A phenylalanine on a β-strand, with a tyrosine, a valine and several lysines nearby, marked the site studied on the CRISPR-associated endonuclease Cas1 from Flavobacteriaceae. The binder was a nanobody of 123 residues. Every structure and binding outcome described here was computed, and none was measured.

Target sequence: MNYAKKTVLIENKCFIVTKNNQLHIKSEERENALPIEDIGFIILDNPEIYISIPAINLLIQHNSAVIICHKNHLPNGMFLNLESCHIQLRHLSLLLIFLILEG

Starting nanobody: DVQLVESGGGLVQPGGSLRLSCVASGFIIRVNEMGWVRQAPGKGLEWVSYINPFGKTKYADSVEGRFAISRDNAKNTLYLQMNRLKPEDTAVYYCAKEYVDGDTWGDDDWEIAGQGTQVTVSS

Backbone model:
């Protein structure tokens, strides 16, 4: 257990890109830069948010999760690193099989 | 790949006008900060103007009130309307994209990928 990473919640229109290994979140009022390694989860809760594919790739390469939301503001899906996801996918598969057999 | 193709330059008399165009490919201009830079003979690059994704514009003091940056997102094209041109505006004009999402570390904040377009203002 290393250190607690931040959860970043984005609720307003912005443009998210990377520069110099940092996540840059550009809104109408300001631009914030966050070190990629400090982010555990980023939750994108606005249909007008843009995030670049390189930003998603950099985030998941550092084992961050990118979560997208429904119009009702509930989580709908996520992006995860496929390499680190092998064990997670196996555990999810075993859980699903267990649920089917119990049903 | 980022590609930028500038056009619209030429020879004009002082007080004249030109409209520069920059057709972009390999990325979408609507979601990027875009700008114009120029290089006069024997000099370094000078910032002229920029427009951000929210539509906010800024201009160098030397051109404010005379130049107008704009874009047509459907055509993926950036424009610079240049009015009341002066001999001091003589330069090669390049459009530029904010350098983001790349693999290269560096001090450069902007990418110039085109050949530019020559603007010459003389009597």
């Amino acid at each position: 257990m290393n250190y607690a990473k931040k959860t970043v919640l984005i609720e307003n229109k912005c443009f998210i890109v990377t520069k110099n290994n940092q996540l840059h979140i550009k809104s109408e009022e300001r631009e914030n830069a966050l070190p990629i390694e400090d982010i555990g989860f980023i939750i994108l809760d606005n249909p007008e948010i843009y995030i670049s594919i390189p930003a998603i790739n950099l985030l998941i390469q550092h084992n961050s999760a990118v979560i997208i939301c429904h119009k009702n503001h509930l989580p709908n899906g996520m992006f995860l690193n496929l390499e680190s996801c092998h064990i997670q996918l196996r555990h999810l598969s075993l859980l699903l099989i267990f649920l089917i057999l119990e049903g | 790949d980022v590609q930028l193709v500038e056009s619209g330059g030429g020879l004009v008399q002082p007080g004249g006008s030109l409209r520069l165009s920059c057709v972009a490919s390999g990325f979408i201009i609507r979601v990027n900060e875009m700008g114009w830079v120029r290089q006069a003979p024997g000099k370094g690059l000078e910032w002229v103007s920029y427009i951000n994704p929210f539509g906010k514009t800024k201009y160098a003091d030397s051109v404010e009130g005379r130049f107008a940056i704009s874009r047509d997102n459907a055509k993926n094209t950036l424009y610079l309307q240049m009015n009341r041109l002066k001999p001091e505006d003589t330069a090669v004009y390049y459009c530029a994209k904010e350098y983001v999402d790349g693999d290269t570390w560096g001090d450069d904040d902007w990418e110039i990928a085109g050949q530019g377009t020559q603007v010459t203002v003389s009597s």

Residues were numbered sequentially along each chain, not by an antibody scheme. In the starting model, binder Val31, Pro53 and Phe54 gathered around target Phe15, binder Glu33 and Glu98 paired with target Lys26, and binder Asp101 hydrogen-bonded to target Thr18 and Ser52. Each mutant was made from, and compared with, the best design so far, termed the incumbent.

## Mutant 1

Under Glu33→Asp and Gly106→Gln, the predicted affinity rose. The shorter Asp33 kept the salt bridge to target Lys26 and remained near the like charge of target Glu31. Gln106 formed a backbone hydrogen bond to target Asn20, which glycine had only grazed. That bond may have supplied the gain, although the substitutions were not separated. Both were carried forward.

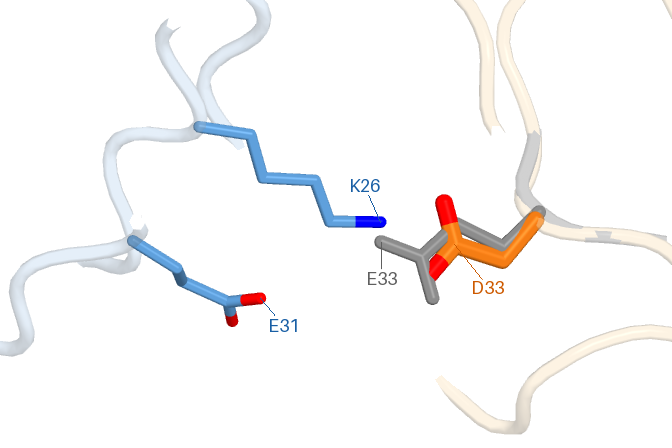
Glu33→Asp beside target Lys26 and Glu31, with the old side chain gray, the new one orange and target residues blue. Dashes in these pictures mark polar contacts in a single prediction; the description keeps to bonds found in a majority of the models.

## Mutant 2

In the Arg30→Gln, Asp101→Leu mutant, modelled binding was far weaker than in the incumbent, and no reliable pose emerged. Binder Arg30 had made no lasting contact, whereas Asp101 had supplemented its hydrogen bonds by resting against target Val17 and Pro54. A leucine side chain cannot accept hydrogen bonds, making this substitution the likelier cause.

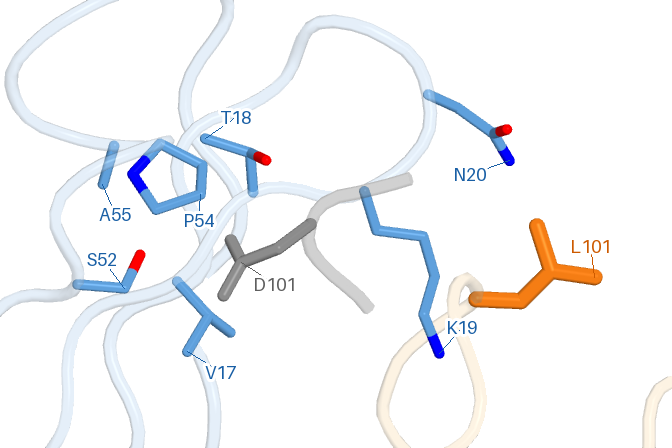
Asp101→Leu, overlaid on the incumbent's pose, near target Val17, Thr18, Ser52 and Pro54.

## Mutant 3

After Arg30→Tyr, Phe54→Leu, Val100→Ile and Asp101→Thr, the interface was predicted to be far less stable. The nanobody could not be placed with confidence. Its Phe54 had lain against target Lys13, Phe15, Lys26, Ser27 and Glu28, so removing both that ring and the Asp101 carboxylate probably weakened two separate patches.

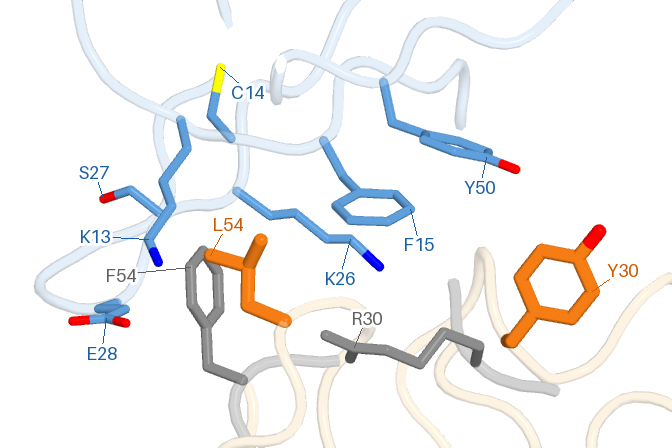
Phe54→Leu and Arg30→Tyr with target Lys13, Phe15, Lys26 and Tyr50.

## Mutant 4

The mutant carrying Val31→Ala, Asp33→Glu, Trp105→Pro and Gln106→Pro was expected to bind far more weakly than the incumbent. The smaller Ala31 reached target Phe15 but no longer Tyr50. Glu33 lost the bridge to target Lys26 while staying near target Glu31, and the prolines gave up packing and hydrogen bonding at target Asn20. Glutamate had formed that bridge in the starting design, so its length alone seemed an insufficient explanation.

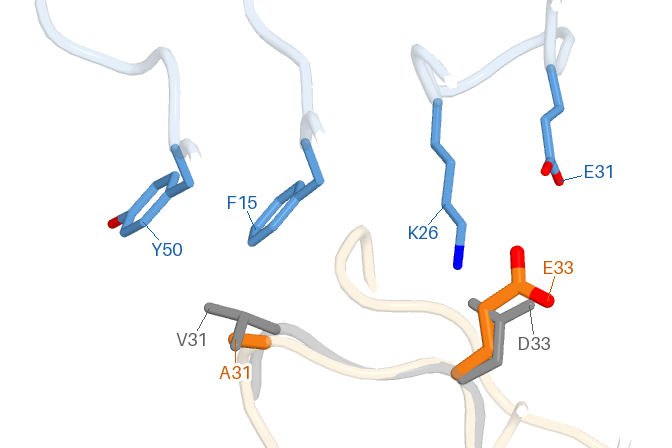
Val31→Ala and Asp33→Glu with target Phe15, Lys26, Glu31 and Tyr50.

## Mutant 5

Introduced together, Val31→Tyr, Pro53→Asn, Phe54→Pro and Asp107→Asn were a large setback for predicted binding, leaving no dependable pose. Asp107 had lacked a stable contact, but the other positions had all met target Phe15. Reshaping this nonpolar cluster plausibly spoiled its fit around the ring.

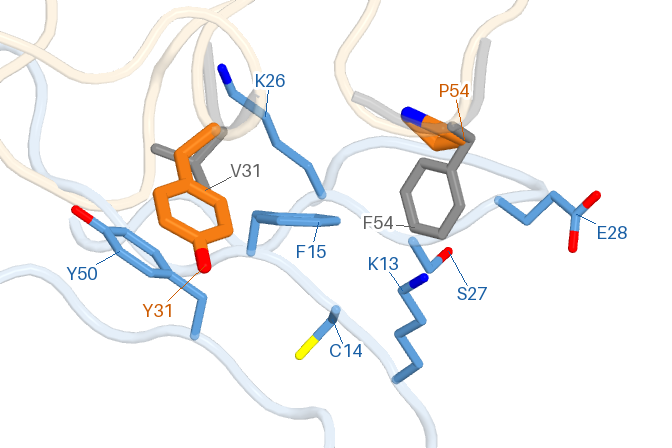
Phe54→Pro and Val31→Tyr, overlaid on the incumbent's pose, near target Phe15, Lys26 and Tyr50.

## Mutant 6

Following Arg30→Tyr, Pro53→Asp, Phe54→Met and Asp108→Asn, the nanobody was predicted to bind far more weakly. Its placement was uncertain, so only the old contacts offered clues. Asp53 would have brought a charge against target Phe15, while flexible Met54 may have been a poor replacement for a flat ring.

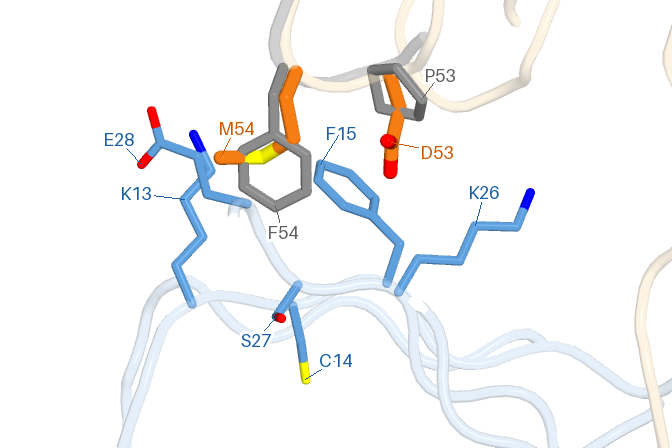
Phe54→Met and Pro53→Asp, overlaid on the incumbent's pose, near target Lys13, Phe15 and Glu28.

## Mutant 7

Under Val31→Pro, Val100→Leu, Trp105→Pro and Asp107→Glu, the computed affinity hardly moved, and the incumbent was retained. Pro31 preserved packing against target Phe15 and Tyr50 and added a backbone hydrogen bond to Lys26, while Leu100 reached target Lys19 as well as Val17. Target Asn20, however, lost its bond to binder Gln106 and most of its contact with position 105. Gains and losses may have cancelled.

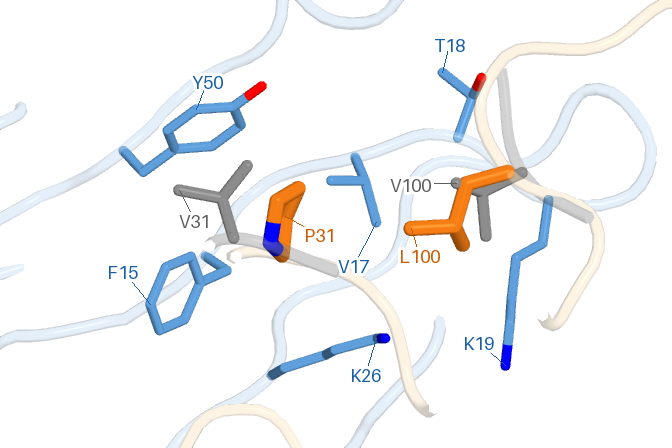
Val31→Pro and Val100→Leu with target Phe15, Val17, Lys19, Lys26 and Tyr50.

## Mutant 8

With Val100→Leu, Trp105→Pro, Gln106→Arg and Asp108→Glu, the modelled association was far weaker than in the incumbent and yielded no trustworthy pose. The first two substitutions had been tolerated in mutant 7, albeit alongside Pro31. Arg106 might have been unwelcome on this lysine-bearing surface, but the contacts did not establish a cause.

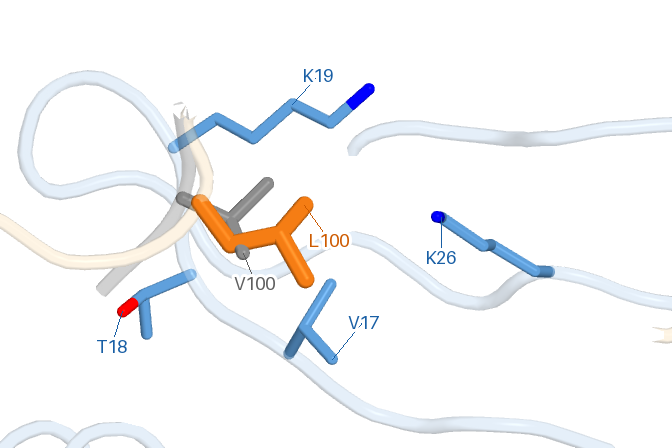
Val100→Leu with target Val17, Thr18, Lys19 and Lys26.

## Mutant 9

After Val31→Pro, Thr104→Glu, Trp105→Pro and Asp109→Pro, the modelled interface was more stable. Pro31 again added its backbone bond to target Lys26, and binder Arg30, Pro53 and Glu98 gained packing against target Phe15, Lys26 and Lys19, respectively. Glu104 and Pro109 made no persistent contact, and Pro105 only brushed target Asn20. Unlike in mutant 7, the Gln106 hydrogen bond survived, which may explain the difference. This mutant became the incumbent.

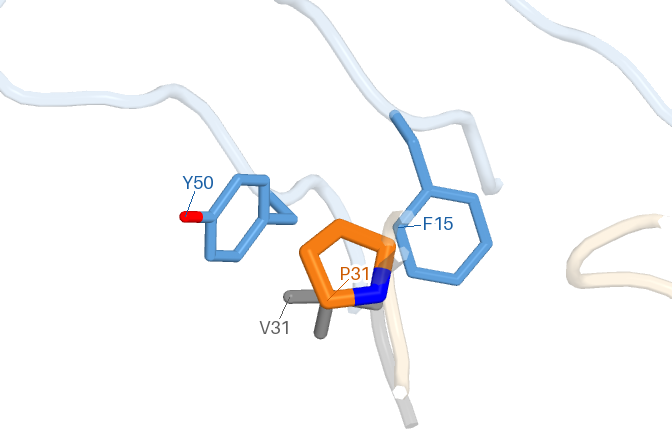
Val31→Pro with target Phe15 and Tyr50.

## Mutant 10

The mutant carrying Ile29→Phe, Arg30→Glu, Lys58→Thr and Asp103→Pro was expected to bind more strongly than the incumbent, and replaced it. Glu30 lay against target Phe15 as arginine had, and the other new residues formed no stable contacts. Elsewhere, binder Ile28 settled against target Tyr50, and binder Pro105 against target Asn20. The benefit may have come indirectly from loop shape, or from a charge better suited to the target's lysines.

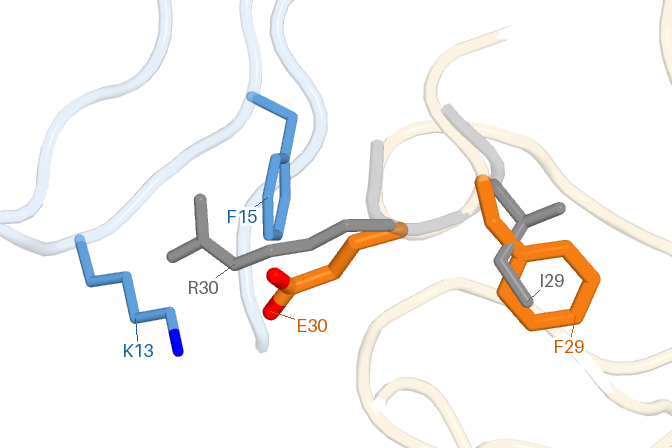
Arg30→Glu and Ile29→Phe with target Lys13 and Phe15.

## Mutant 11

Introduced into the new incumbent, Glu30→Arg, Pro31→Ala, Phe54→Leu and Tyr99→Phe were a severe setback for predicted binding. Target Lys26 lost both the hydrogen bond from position 31 and the packing from position 54. Binder Arg30 only skimmed target Phe15, and binder Ile28 left target Tyr50. New contacts from binder Asn52 and Lys56 to the target's Ser27–Glu29 stretch apparently did not compensate.

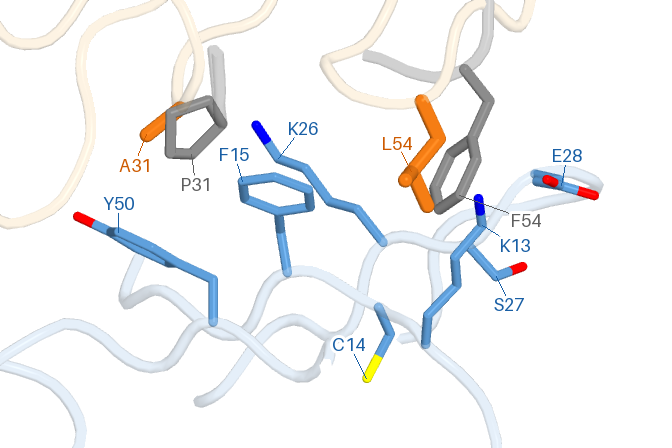
Phe54→Leu and Pro31→Ala with target Lys13, Phe15, Lys26 and Tyr50.

## Mutant 12

Following Asp101→Ser and Pro105→Ile, the nanobody was predicted to bind much more weakly, with no convincing pose. Serine is polar but shorter than aspartate and uncharged, and probably could not engage both target Thr18 and Ser52. Replacing the proline beside target Asn20 may also have contributed.

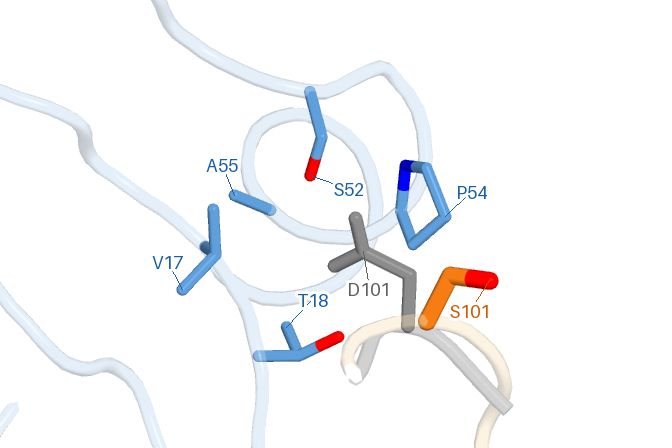
Asp101→Ser with target Val17, Thr18, Ser52 and Pro54.

## Mutant 13

Under Pro31→Trp and Asp33→Glu, the computed affinity fell sharply. Trp31 kept the proline's contacts and spread onto target Val17, Ile51 and Ser52. Yet position 33 lost its salt bridge, and binder Ile28 and Pro53 parted from target Tyr50 and Lys26, respectively. The bulky indole may have won its contacts by displacing its neighbours.

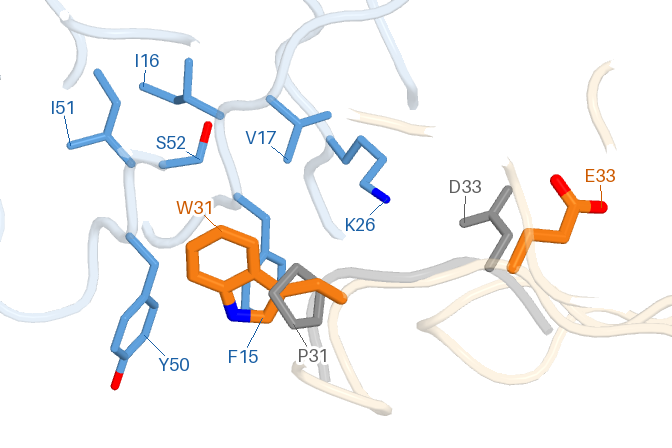
Pro31→Trp and Asp33→Glu with target Phe15, Val17, Lys26, Tyr50 and Ser52.

## Mutant 14

With Pro31→His, Asn32→Ser, Pro53→Leu and Pro105→Ser, modelled binding was weaker than in the incumbent. His31 and Leu53 preserved their predecessors' packing, perhaps limiting the damage. However, the backbone bond to target Lys26 disappeared, contact with target Asn20 faded, and binder Ile28 and Glu30 lost their hold on the target's aromatic pair.

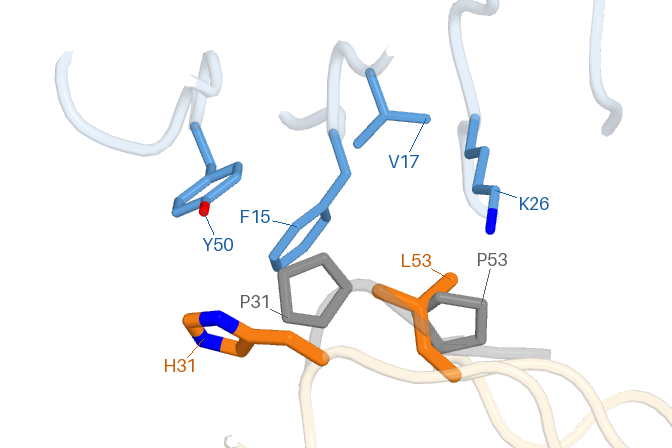
Pro31→His and Pro53→Leu with target Phe15, Lys26 and Tyr50.

## Mutant 15

After Ile28→Phe, Pro53→Trp, Phe54→Tyr and Gln106→His, the predicted interface was much less stable. Trp53 extended to target Ser27, Arg30 and Glu31, while Tyr54 met only target Glu28 and Glu29, suggesting that the enlarged neighbour or the added hydroxyl had forced the ring from its seat. His106 kept the backbone bond, but binder Pro31 and Pro105 lost their packing against target Tyr50 and Asn20, respectively.

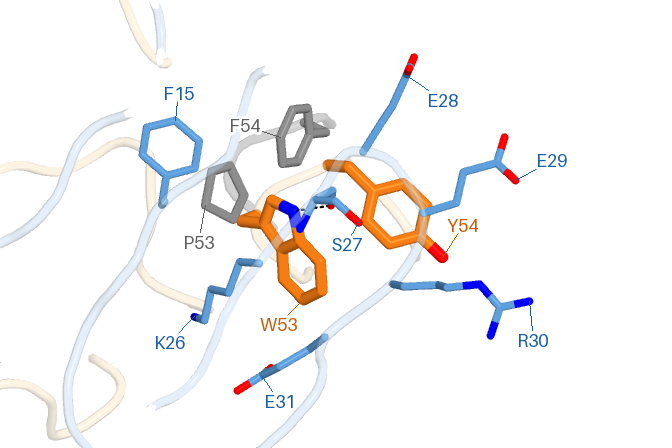
Pro53→Trp and Phe54→Tyr with target Phe15 and Lys26 through Glu31.

## Mutant 16

The Phe54→Ala, Tyr99→His mutant was expected to show far weaker binding than the incumbent. Ala54 retained target Ser27 and Glu28 but fell short of Lys13, Phe15 and Lys26, and binder Pro31 also slipped off target Phe15. Position 99 grazed target Lys19 both before and after, so the missing phenyl ring was the more plausible cause.

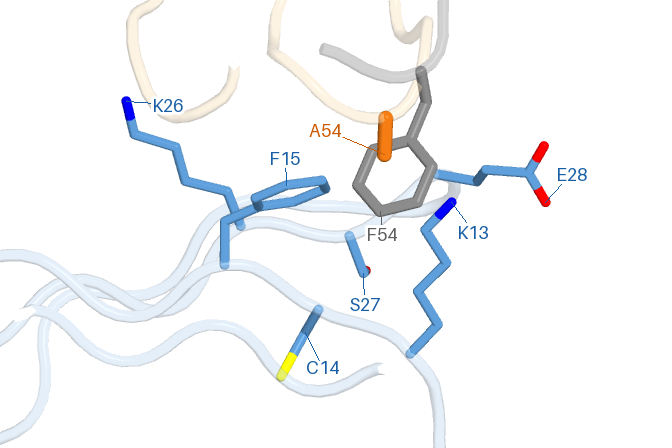
Phe54→Ala with target Lys13, Phe15, Lys26, Ser27 and Glu28.

## Mutant 17

Introduced together, Ile28→Asn, Phe54→Val, Val100→Lys and Asp101→Arg were a major setback for computed binding, and no pose was well supported. Val100 had nestled against target Val17 and Lys19. Positive charges there and at position 101 probably repelled the target's lysines and disrupted the bonds to target Thr18, compounding the loss of nonpolar surface at positions 28 and 54.

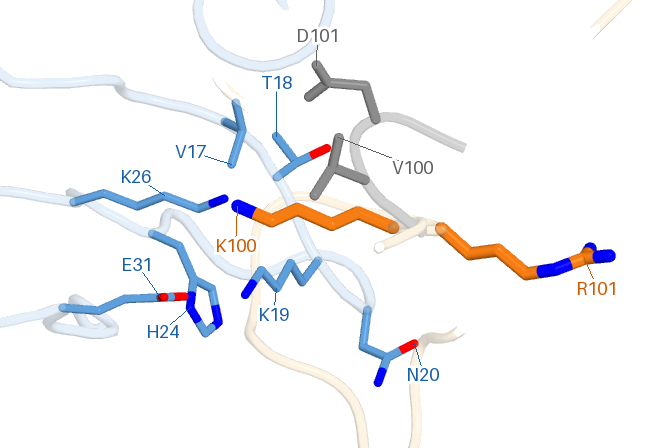
Asp101→Arg and Val100→Lys, overlaid on the incumbent's pose, near target Val17, Thr18, Lys19 and Lys26.

## What the target favored

Mutant 10 was the best design, with far stronger predicted binding than the start and an interface modelled with moderate confidence. It carried Ile29→Phe, Arg30→Glu, Val31→Pro, Glu33→Asp, Lys58→Thr, Asp103→Pro, Thr104→Glu, Trp105→Pro, Gly106→Gln and Asp109→Pro.

Final nanobody: DVQLVESGGGLVQPGGSLRLSCVASGFIFEPNDMGWVRQAPGKGLEWVSYINPFGKTTYADSVEGRFAISRDNAKNTLYLQMNRLKPEDTAVYYCAKEYVDGPEPQDDPWEIAGQGTQVTVSS

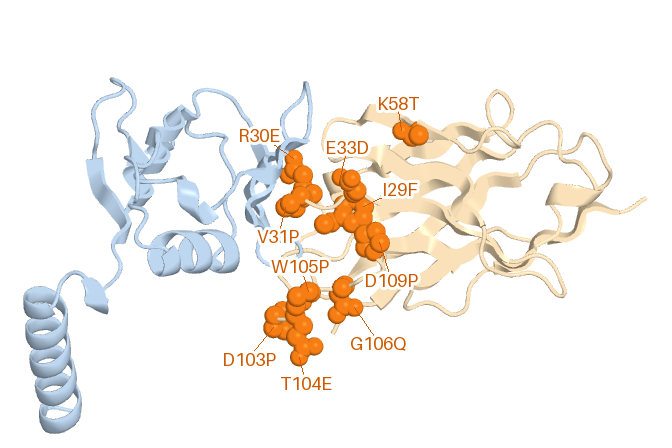
The final complex, with the target pale blue, the binder pale orange and side chains differing from the start as orange spheres.

The predictions favored a compact cluster around target Phe15 and Tyr50, built from a phenyl ring at binder position 54, prolines at 31 and 53, and support from Ile28 and Glu30. They also favored acids at 33 and 98 facing target Lys26, with Glu98 also reaching target Lys19, an aliphatic residue at 100 over target Val17, and aspartate at 101 bonding to target Thr18 and Ser52. Binder Pro105 and the backbone of Gln106 completed the interface at target Asn20.

Every mutant that replaced Phe54 or Asp101 was predicted to bind far more weakly, as were those with tryptophan at 31 or 53 or a new positive charge at 100, 101 or 106. Because substitutions always came in groups, these preferences remained inferences. Overall, the models favored keeping the ring and the acids in place while adjusting the surrounding loops, and disfavored bulk that gained new contacts at the expense of existing ones.